# Substitutions in a minibinder against a 2Fe-2S ferredoxin-type protein

The target was a 2Fe-2S ferredoxin-type domain-containing protein.

Target sequence: MSDINISIIDRAGVTHSIVAPTDMSMNLMEIIRSYELAEEGTIGVCGGMAMCASCQVYVLEGAEKLHSMEDEEDAMLAEAYHVKDNSRLGCQIHITEELEGLAVEIAPYP

Starting binder sequence: SSEQAKKLLKALEVFSKMLDKFLAMVREVVDDEDEFERIEREVDEMKAGAAELKALVEKYDLSDSEARELSHAFFDFIDREMAKYDDVFARINQ

The two are predicted to dock like this:
């Protein structure tokens, strides 16, 4: 298992190049929180249970590398603010070696 | 019924199922009976709220705008309630 490089655009429009571990069972929401790329209390409020959309991101590069969206994710995204065709919940994006070069933008806070 | 109302009905059904899963996970990590019973009561209240909203959406012919407003009000409330469980989520995700 090796680390991967991912690109994350924060809510201020700043692009961050993140070296993410693939051997810690982390998801993208946890990466965003761990690197403090979103204001505390505004990301991942439902702990990754897909019961909210507080970890919404827009997938800019690497969408074809992601697993299919589960029913829970799809239903919650349908009710989110600022939903786009390339929306995903960051808590449902698990960091694996296959995601090398993934690029996302953090959705605006509602 | 409108397209947004149909989506909201689906979301409320999924949300209620996810709350059942959440409570099952809480049972696995919370040993204190008083803490568990408090969380169970709070989950039941959220499920009741979802059921009430579902019944309202089924009874009335809501516009897309009305369905969106009700959805946002409900899930904004849910987001605030779920934020209270941050430490429980940390234990579940260990």
């Amino acid at each position: 298992m090796s680390d991967i490089n991912i690109s994350i655009i924060d809510r201020a429009g700043v692009t961050h190049s993140i070296v993410a571990p693939t051997d810690m069972s982390m998801n993208l929401m946890e990466i965003i929180r761990s690197y403090e790329l979103a204001e505390e209390g505004t990301i991942g409020v439902c702990g990754g249970m897909a019961m909210c959309a507080s970890c919404q991101v827009y997938v800019l590069e690497g969408a074809e590398k992601l697993h299919s969206m589960e029913d829970e994710e799809d239903a919650m995204l349908a009710e989110a603010y600022h939903v786009k065709d390339n929306s995903r919940l960051g808590c449902q994006i698990h960091i694996t070696e296959e995601l090398e070069g993934l690029a996302v933008e953090i959705a605006p806070y509602p | 019924s409108s397209e947004q109302a149909k989506k909201l009905l689906k979301a409320l059904e999924v949300f209620s199922k996810m709350l059942d899963k959440f409570l099952a996970m809480v049972r696995e990590v919370v040993d204190d009976e008083d803490e568990f019973e408090r969380i169970e009561r709070e989950v039941d209240e959220m499920k009741a709220g979802a059921a009430e909203l579902k019944a309202l959406v089924e009874k009335y012919d809501l516009s897309d705008s009305e369905a969106r407003e009700l959805s946002h009000a409900f899930f904004d409330f849910i987001d605030r309630e779920m934020a209270k469980y941050d430490d429980v989520f940390a234990r579940i995700n260990q």

All structures and binding outcomes here were computed, and none was measured in an assay.

## Trial 1: F75Y

In the starting design, the first reference, F75 on binder helix 3 packed against target M76 and E79. F75Y lowered predicted affinity sharply. The variant could not be placed reliably on the target, so no contacts explained the loss; the added hydroxyl may have been hard to bury.

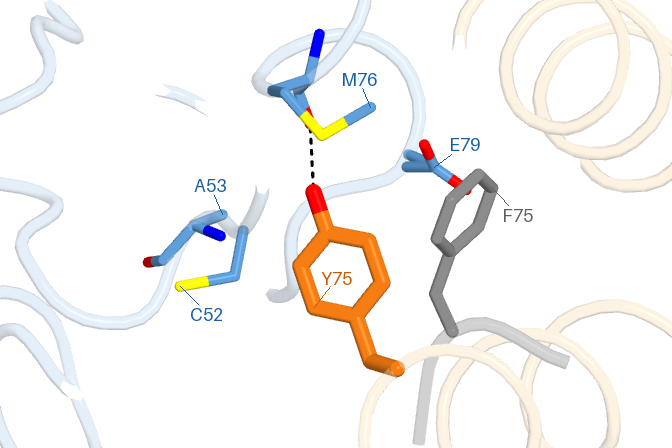
Binder F75Y, with the old side chain in gray, the new one in orange, and target C52, A53, M76 and E79 in blue. These views use one predicted model apiece and draw its polar contacts as dashes; only those that persist from model to model count as bonds in the text.

## Trial 2: M18K

M18 on binder helix 1 lay against target M51 and E72. Much tighter binding was computed for M18K, which became the reference. K18 still touched target M51, while adding a hydrogen bond to the M49 backbone and a salt bridge to E72. Lysine probably suited this mixed patch by offering both a nonpolar stem and a charged tip.

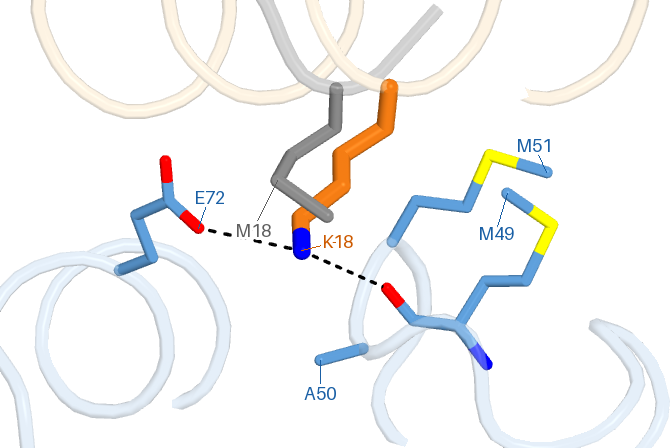
Binder M18K with target M49, A50, M51 and E72.

## Trial 3: D64E and D86E

On binder helix 3, D64 had no lasting target contact, and D86 formed a salt bridge with target R33. The binder bearing D64E and D86E was predicted to stick far worse than the reference. E64 remained off the interface and E86 only grazed R33, although binder Q4 gained a hydrogen bond to target E79. The broken salt bridge was a plausible cause, but this trial could not separate the substitutions.

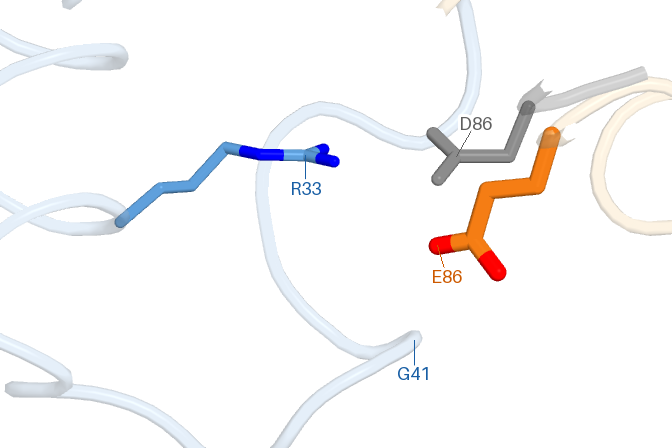
Binder D86E with target R33 and G41.

## Trial 4: F22L

F22 on binder helix 1 rested on target M49 and M51. Predicted binding with F22L roughly held, and the reference stayed. Leucine reached the same methionines, suggesting that nonpolar bulk mattered more here than an aromatic ring.

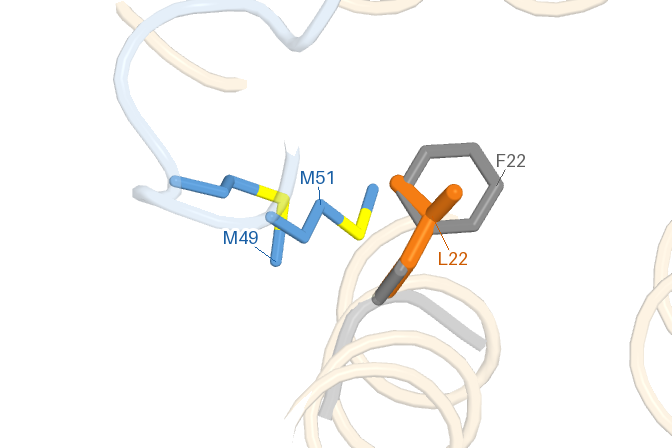
Binder F22L with target M49 and M51.

## Trial 5: D64E and R80E

Neither D64 nor R80, on binder helix 3, touched the target consistently. Together, D64E and R80E raised predicted affinity, and both were carried forward. The glutamates made no steady contacts either, leaving the gain without a direct explanation. Some helix 3 packing disappeared, while helix 1 gained a hydrogen bond from Q4 to the target A78 backbone, a salt bridge from K7 to target D74, and contact between K10 and target A75. The binder may have settled differently.

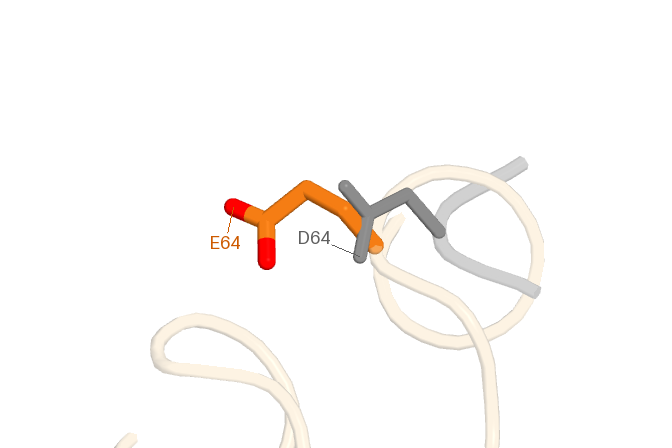
Binder D64E, with no target residue near enough to draw.

## Trial 6: D86E

Binder D86 paired with target R33 while sitting near the like-charged target E40. Much weaker binding was computed for D86E alone. E86 lost the salt bridge but stayed near E40, and the polar contacts of binder Q4 and K7 disappeared. The extra methylene probably misplaced the carboxylate, which could also account for trial 3.

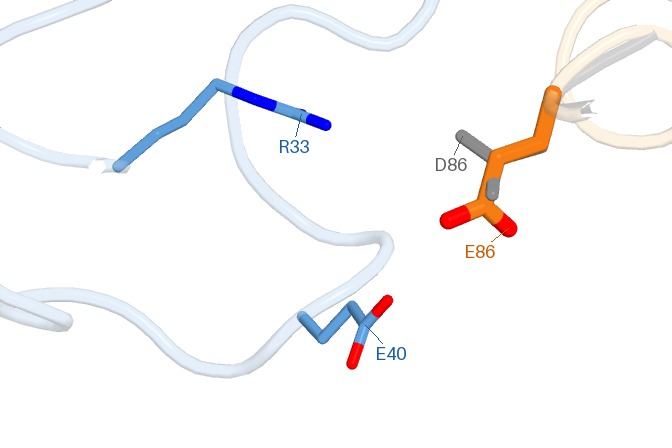
Binder D86E with target R33 and E40.

## Trial 7: K10R

K10 on binder helix 1 leaned on target A75. The binder bearing K10R was expected to stick less well than the reference. R10 still touched A75, but binder Q4 and K7 lost their bonds to target A78 and D74. The broader guanidinium group may have nudged the start of the helix.

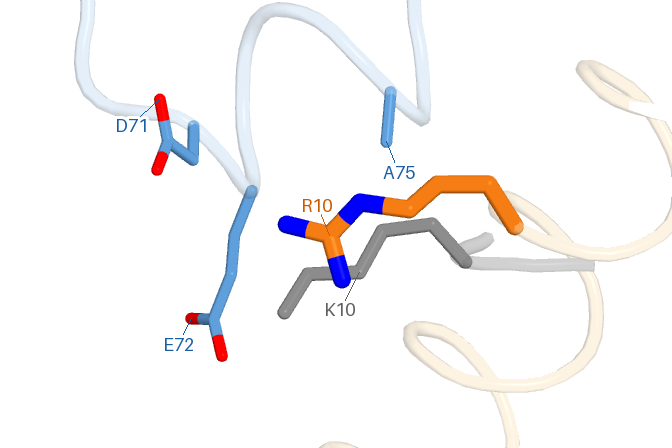
Binder K10R with target D71, E72 and A75.

## Trial 8: V57I and M82F

Binder V57, on helix 2, had no stable target contact, while M82, on helix 3, met target V45 and C46. Modelled binding with V57I and M82F worsened greatly. I57 stayed off the interface, and F82 touched target V45 and M51 but not C46. A rigid ring perhaps fitted less well than flexible methionine, though V57I could have contributed.

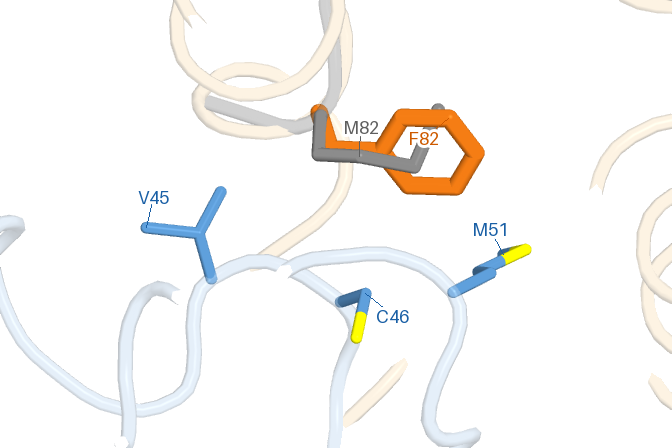
Binder M82F with target V45, C46 and M51.

## Trial 9: F15I and F89E

Binder F15, on helix 1, touched target M51, and F89, on helix 3, covered target C46, G47 and M49. F15I with F89E cut predicted affinity steeply. I15 kept target M51 and added M76, whereas E89 only brushed target V45, C46 and G47. Placing a charge over this uncharged surface seemed the likelier cause, but neither substitution was tested alone.

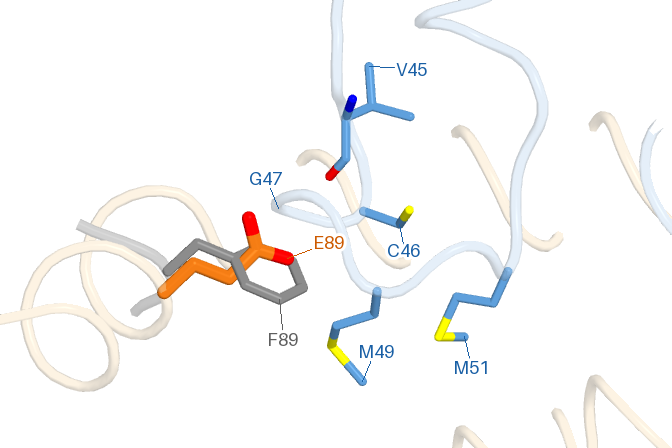
Binder F89E with target V45, C46, G47, M49 and M51.

## Trial 10: K21R

K21 on binder helix 1 made only glancing contact with target M49. Far weaker binding was computed for K21R. No dependable bound arrangement emerged, and the light original contact did not explain so large a loss.

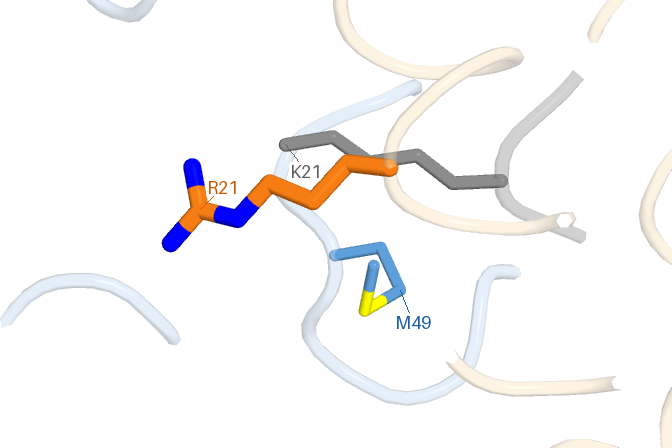
Binder K21R with target M49.

## Trial 11: D79V

D79 on binder helix 3 formed a hydrogen bond with target Y109. The binder bearing D79V was predicted to stick better than the reference, and replaced it. V79 nestled against target V45 and Y109. Nonpolar packing apparently outweighed the hydrogen bond, perhaps because a carboxylate is costly to pull out of water.

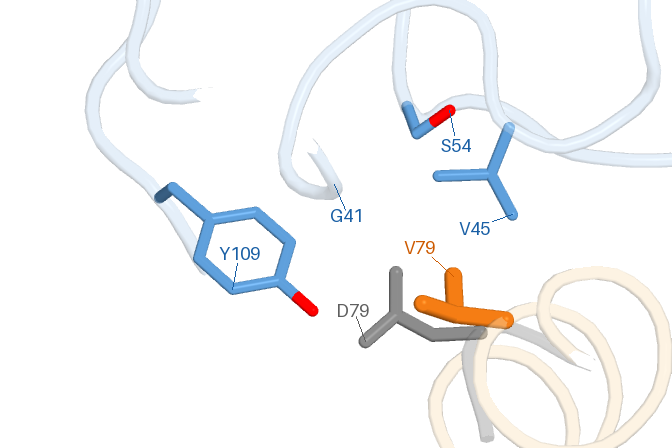
Binder D79V with target G41, V45, S54 and Y109.

## Trial 12: S71H

S71 on binder helix 3 touched target E79 and hydrogen-bonded to it. Predicted binding with S71H worsened. H71 kept the contact without the hydrogen bond, and binder K7 switched its salt bridge from target D74 to E79. A small hydroxyl probably met the carboxylate more easily than a bulky ring did.

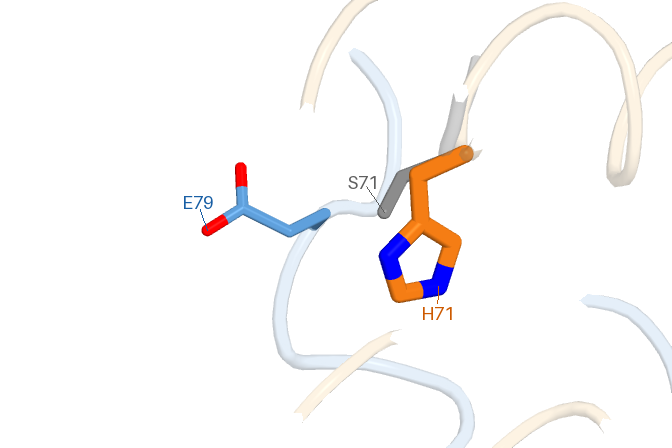
Binder S71H with target E79.

## Trial 13: V79P

Binder V79 sat against target V45 and Y109. V79P lowered modelled affinity by a large margin. P79 retained only V45, and binder Q4, K7 and K10 lost contacts too. Proline lacks the backbone NH that a helix needs for hydrogen bonding, so it may have distorted helix 3.

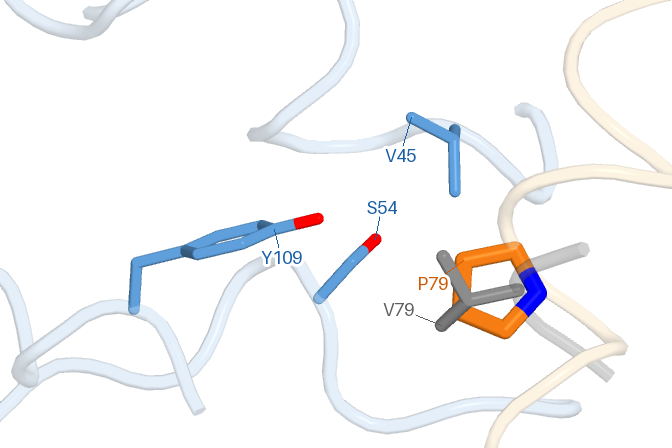
Binder V79P with target V45, S54 and Y109.

## Trial 14: K10W and K18L

Binder K10 touched target A75, while K18 lay on target M51 and bonded to the M49 backbone. Weaker binding was computed for K10W with K18L. W10 kept A75, and L18 touched target M51, E72 and M76, but its side chain could not donate a hydrogen bond. That loss agreed with trial 2, although added bulk at position 10 was also a possible cause.

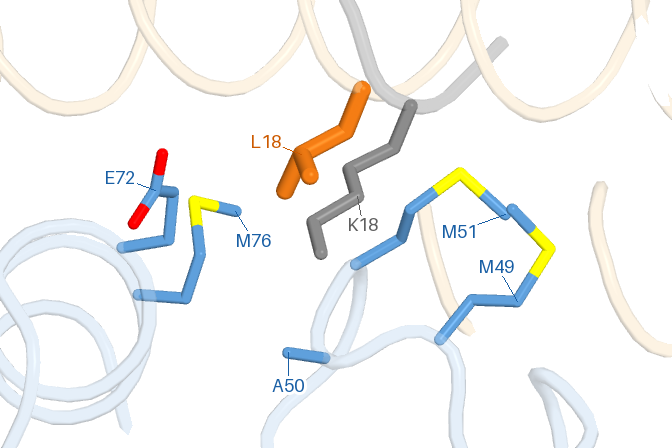
Binder K18L with target M49, A50, M51, E72 and M76.

## Trial 15: K7Y

K7 on binder helix 1 formed a salt bridge with target D74 and touched target A78. The binder bearing K7Y was predicted to stick far worse than the reference. Its placement was too uncertain to assign contacts. Losing a positive charge beside this acidic target helix was a plausible reason, as was crowding by the ring.

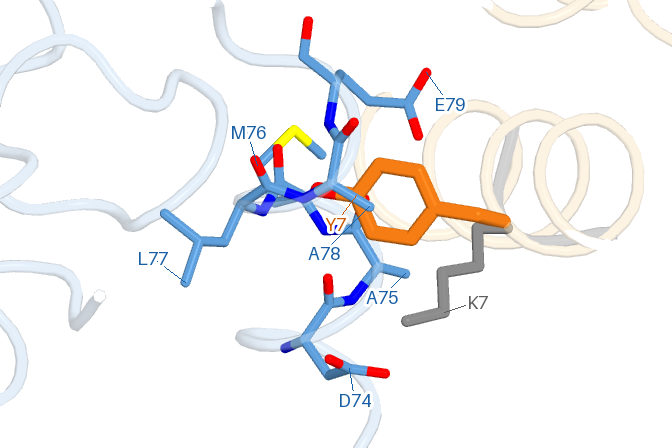
Binder K7Y laid onto the earlier design's pose, with target D74, A75, M76, L77, A78 and E79.

## Trial 16: A11L and N93H

Binder A11, on helix 1, was tucked against target A75, M76 and E79, while N93, at the end of helix 3, scarcely reached target G47. Computed binding with A11L and N93H worsened severely. H93 gained a hydrogen bond to the G47 backbone, but L11 lost A75, and binder Q4, K7 and L8 lost earlier contacts. Leucine may have wedged helix 1 away, though its effect was not isolated.

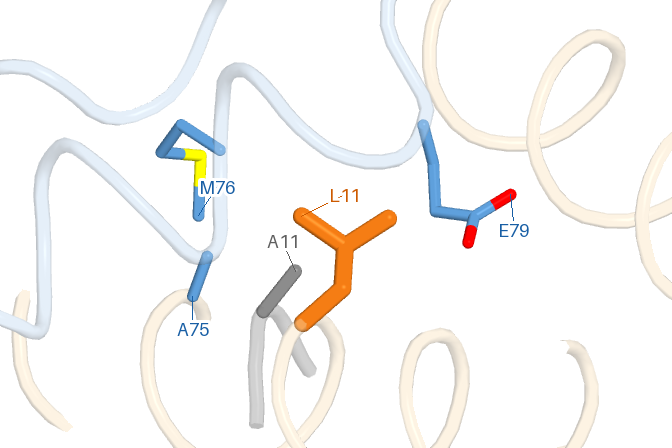
Binder A11L with target A75, M76 and E79.

## Trial 17: A11G and A83I

Binder A11 contacted target A75, M76 and E79, and A83, on helix 3, only skimmed target V45. A11G with A83I left predicted affinity about unchanged, and neither was kept. G11 hardly reached its former partners, whereas I83 settled onto V45 and binder F74 met target M76 and E79. The gains and losses may have cancelled.

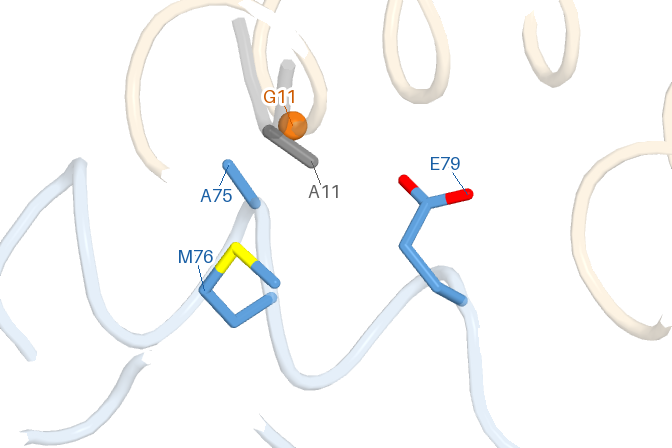
Binder A11G with target A75, M76 and E79.

## Trial 18: I78L

I78 on binder helix 3 rested against target C52. Essentially unaltered binding was computed for I78L, so the reference stood. L78 also touched C52, suggesting that this site accepted either branching pattern in a nonpolar side chain of the same size.

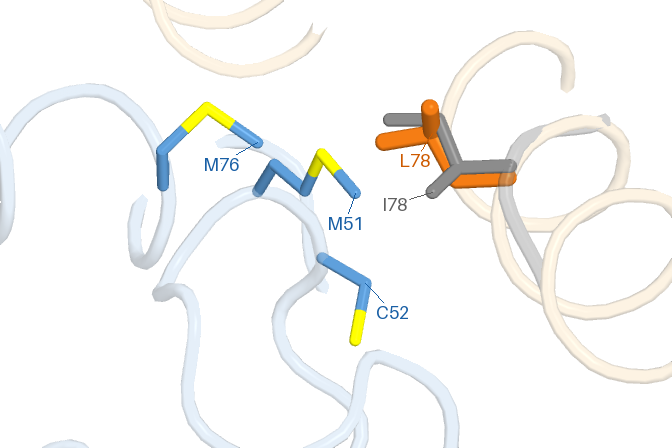
Binder I78L with target M51, C52 and M76.

## Trial 19: F22I and F75K

Binder F22 covered target M49 and M51, and F75 sat among target A53, S54, E79, A80 and Y81. The binder bearing F22I and F75K was expected to stick far worse than the reference. I22 kept the methionine contacts, but K75 exchanged the ring's packing for a hydrogen bond to the target A78 backbone. Trials 1 and 4 pointed to position 75 as the likelier cause, without excluding F22I.

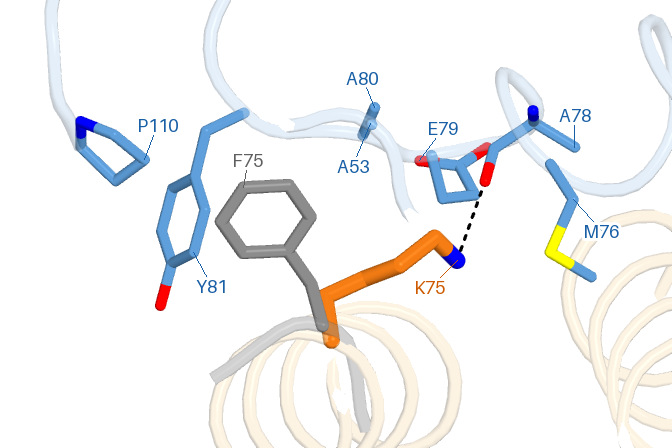
Binder F75K with target A53, M76, A78, E79, A80, Y81 and P110.

## Final design: M18K, D64E, D79V and R80E

The best design was the reference established in trial 11. It had a confidently modelled interface and was predicted to bind far better than the start.

Final binder sequence: SSEQAKKLLKALEVFSKKLDKFLAMVREVVDDEDEFERIEREVDEMKAGAAELKALVEKYDLSESEARELSHAFFDFIVEEMAKYDDVFARINQ

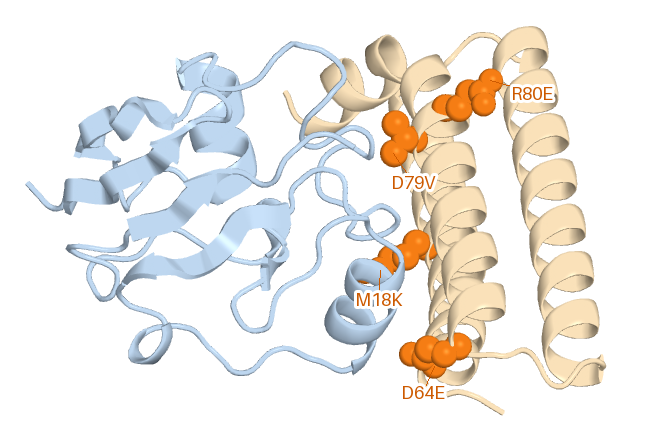
The final complex, with the target in pale blue, the binder in pale orange, and side chains that differ from the start as orange spheres.

## What the predictions favored

The predictions favored nonpolar binder side chains over the target loop from V45 to S54: phenylalanine at 75 and probably 89, valine at 79, and probably methionine at 82. Binder F15, L19, F22 and M25 covered the methionines of that loop. Leucine was tolerated at binder positions 22 and 78.

Around this core, they favored precisely placed polar groups. Binder K18 reached the target M49 backbone, K7 paired with target D74, S71 bonded to target E79, and D86 paired with target R33. A small residue at binder position 11 appeared to suit the close approach to the target helix. Binder E64 and E80 helped as a pair without steady contacts of their own.

The predictions disfavored tyrosine at binder positions 7 and 75, histidine at 71 and proline at 79. Paired substitutions also argued, less firmly, against charge at 75 or 89 and added bulk at 11 or 82. Preserving charge was no guarantee, since D86E, K10R and K21R each weakened predicted binding.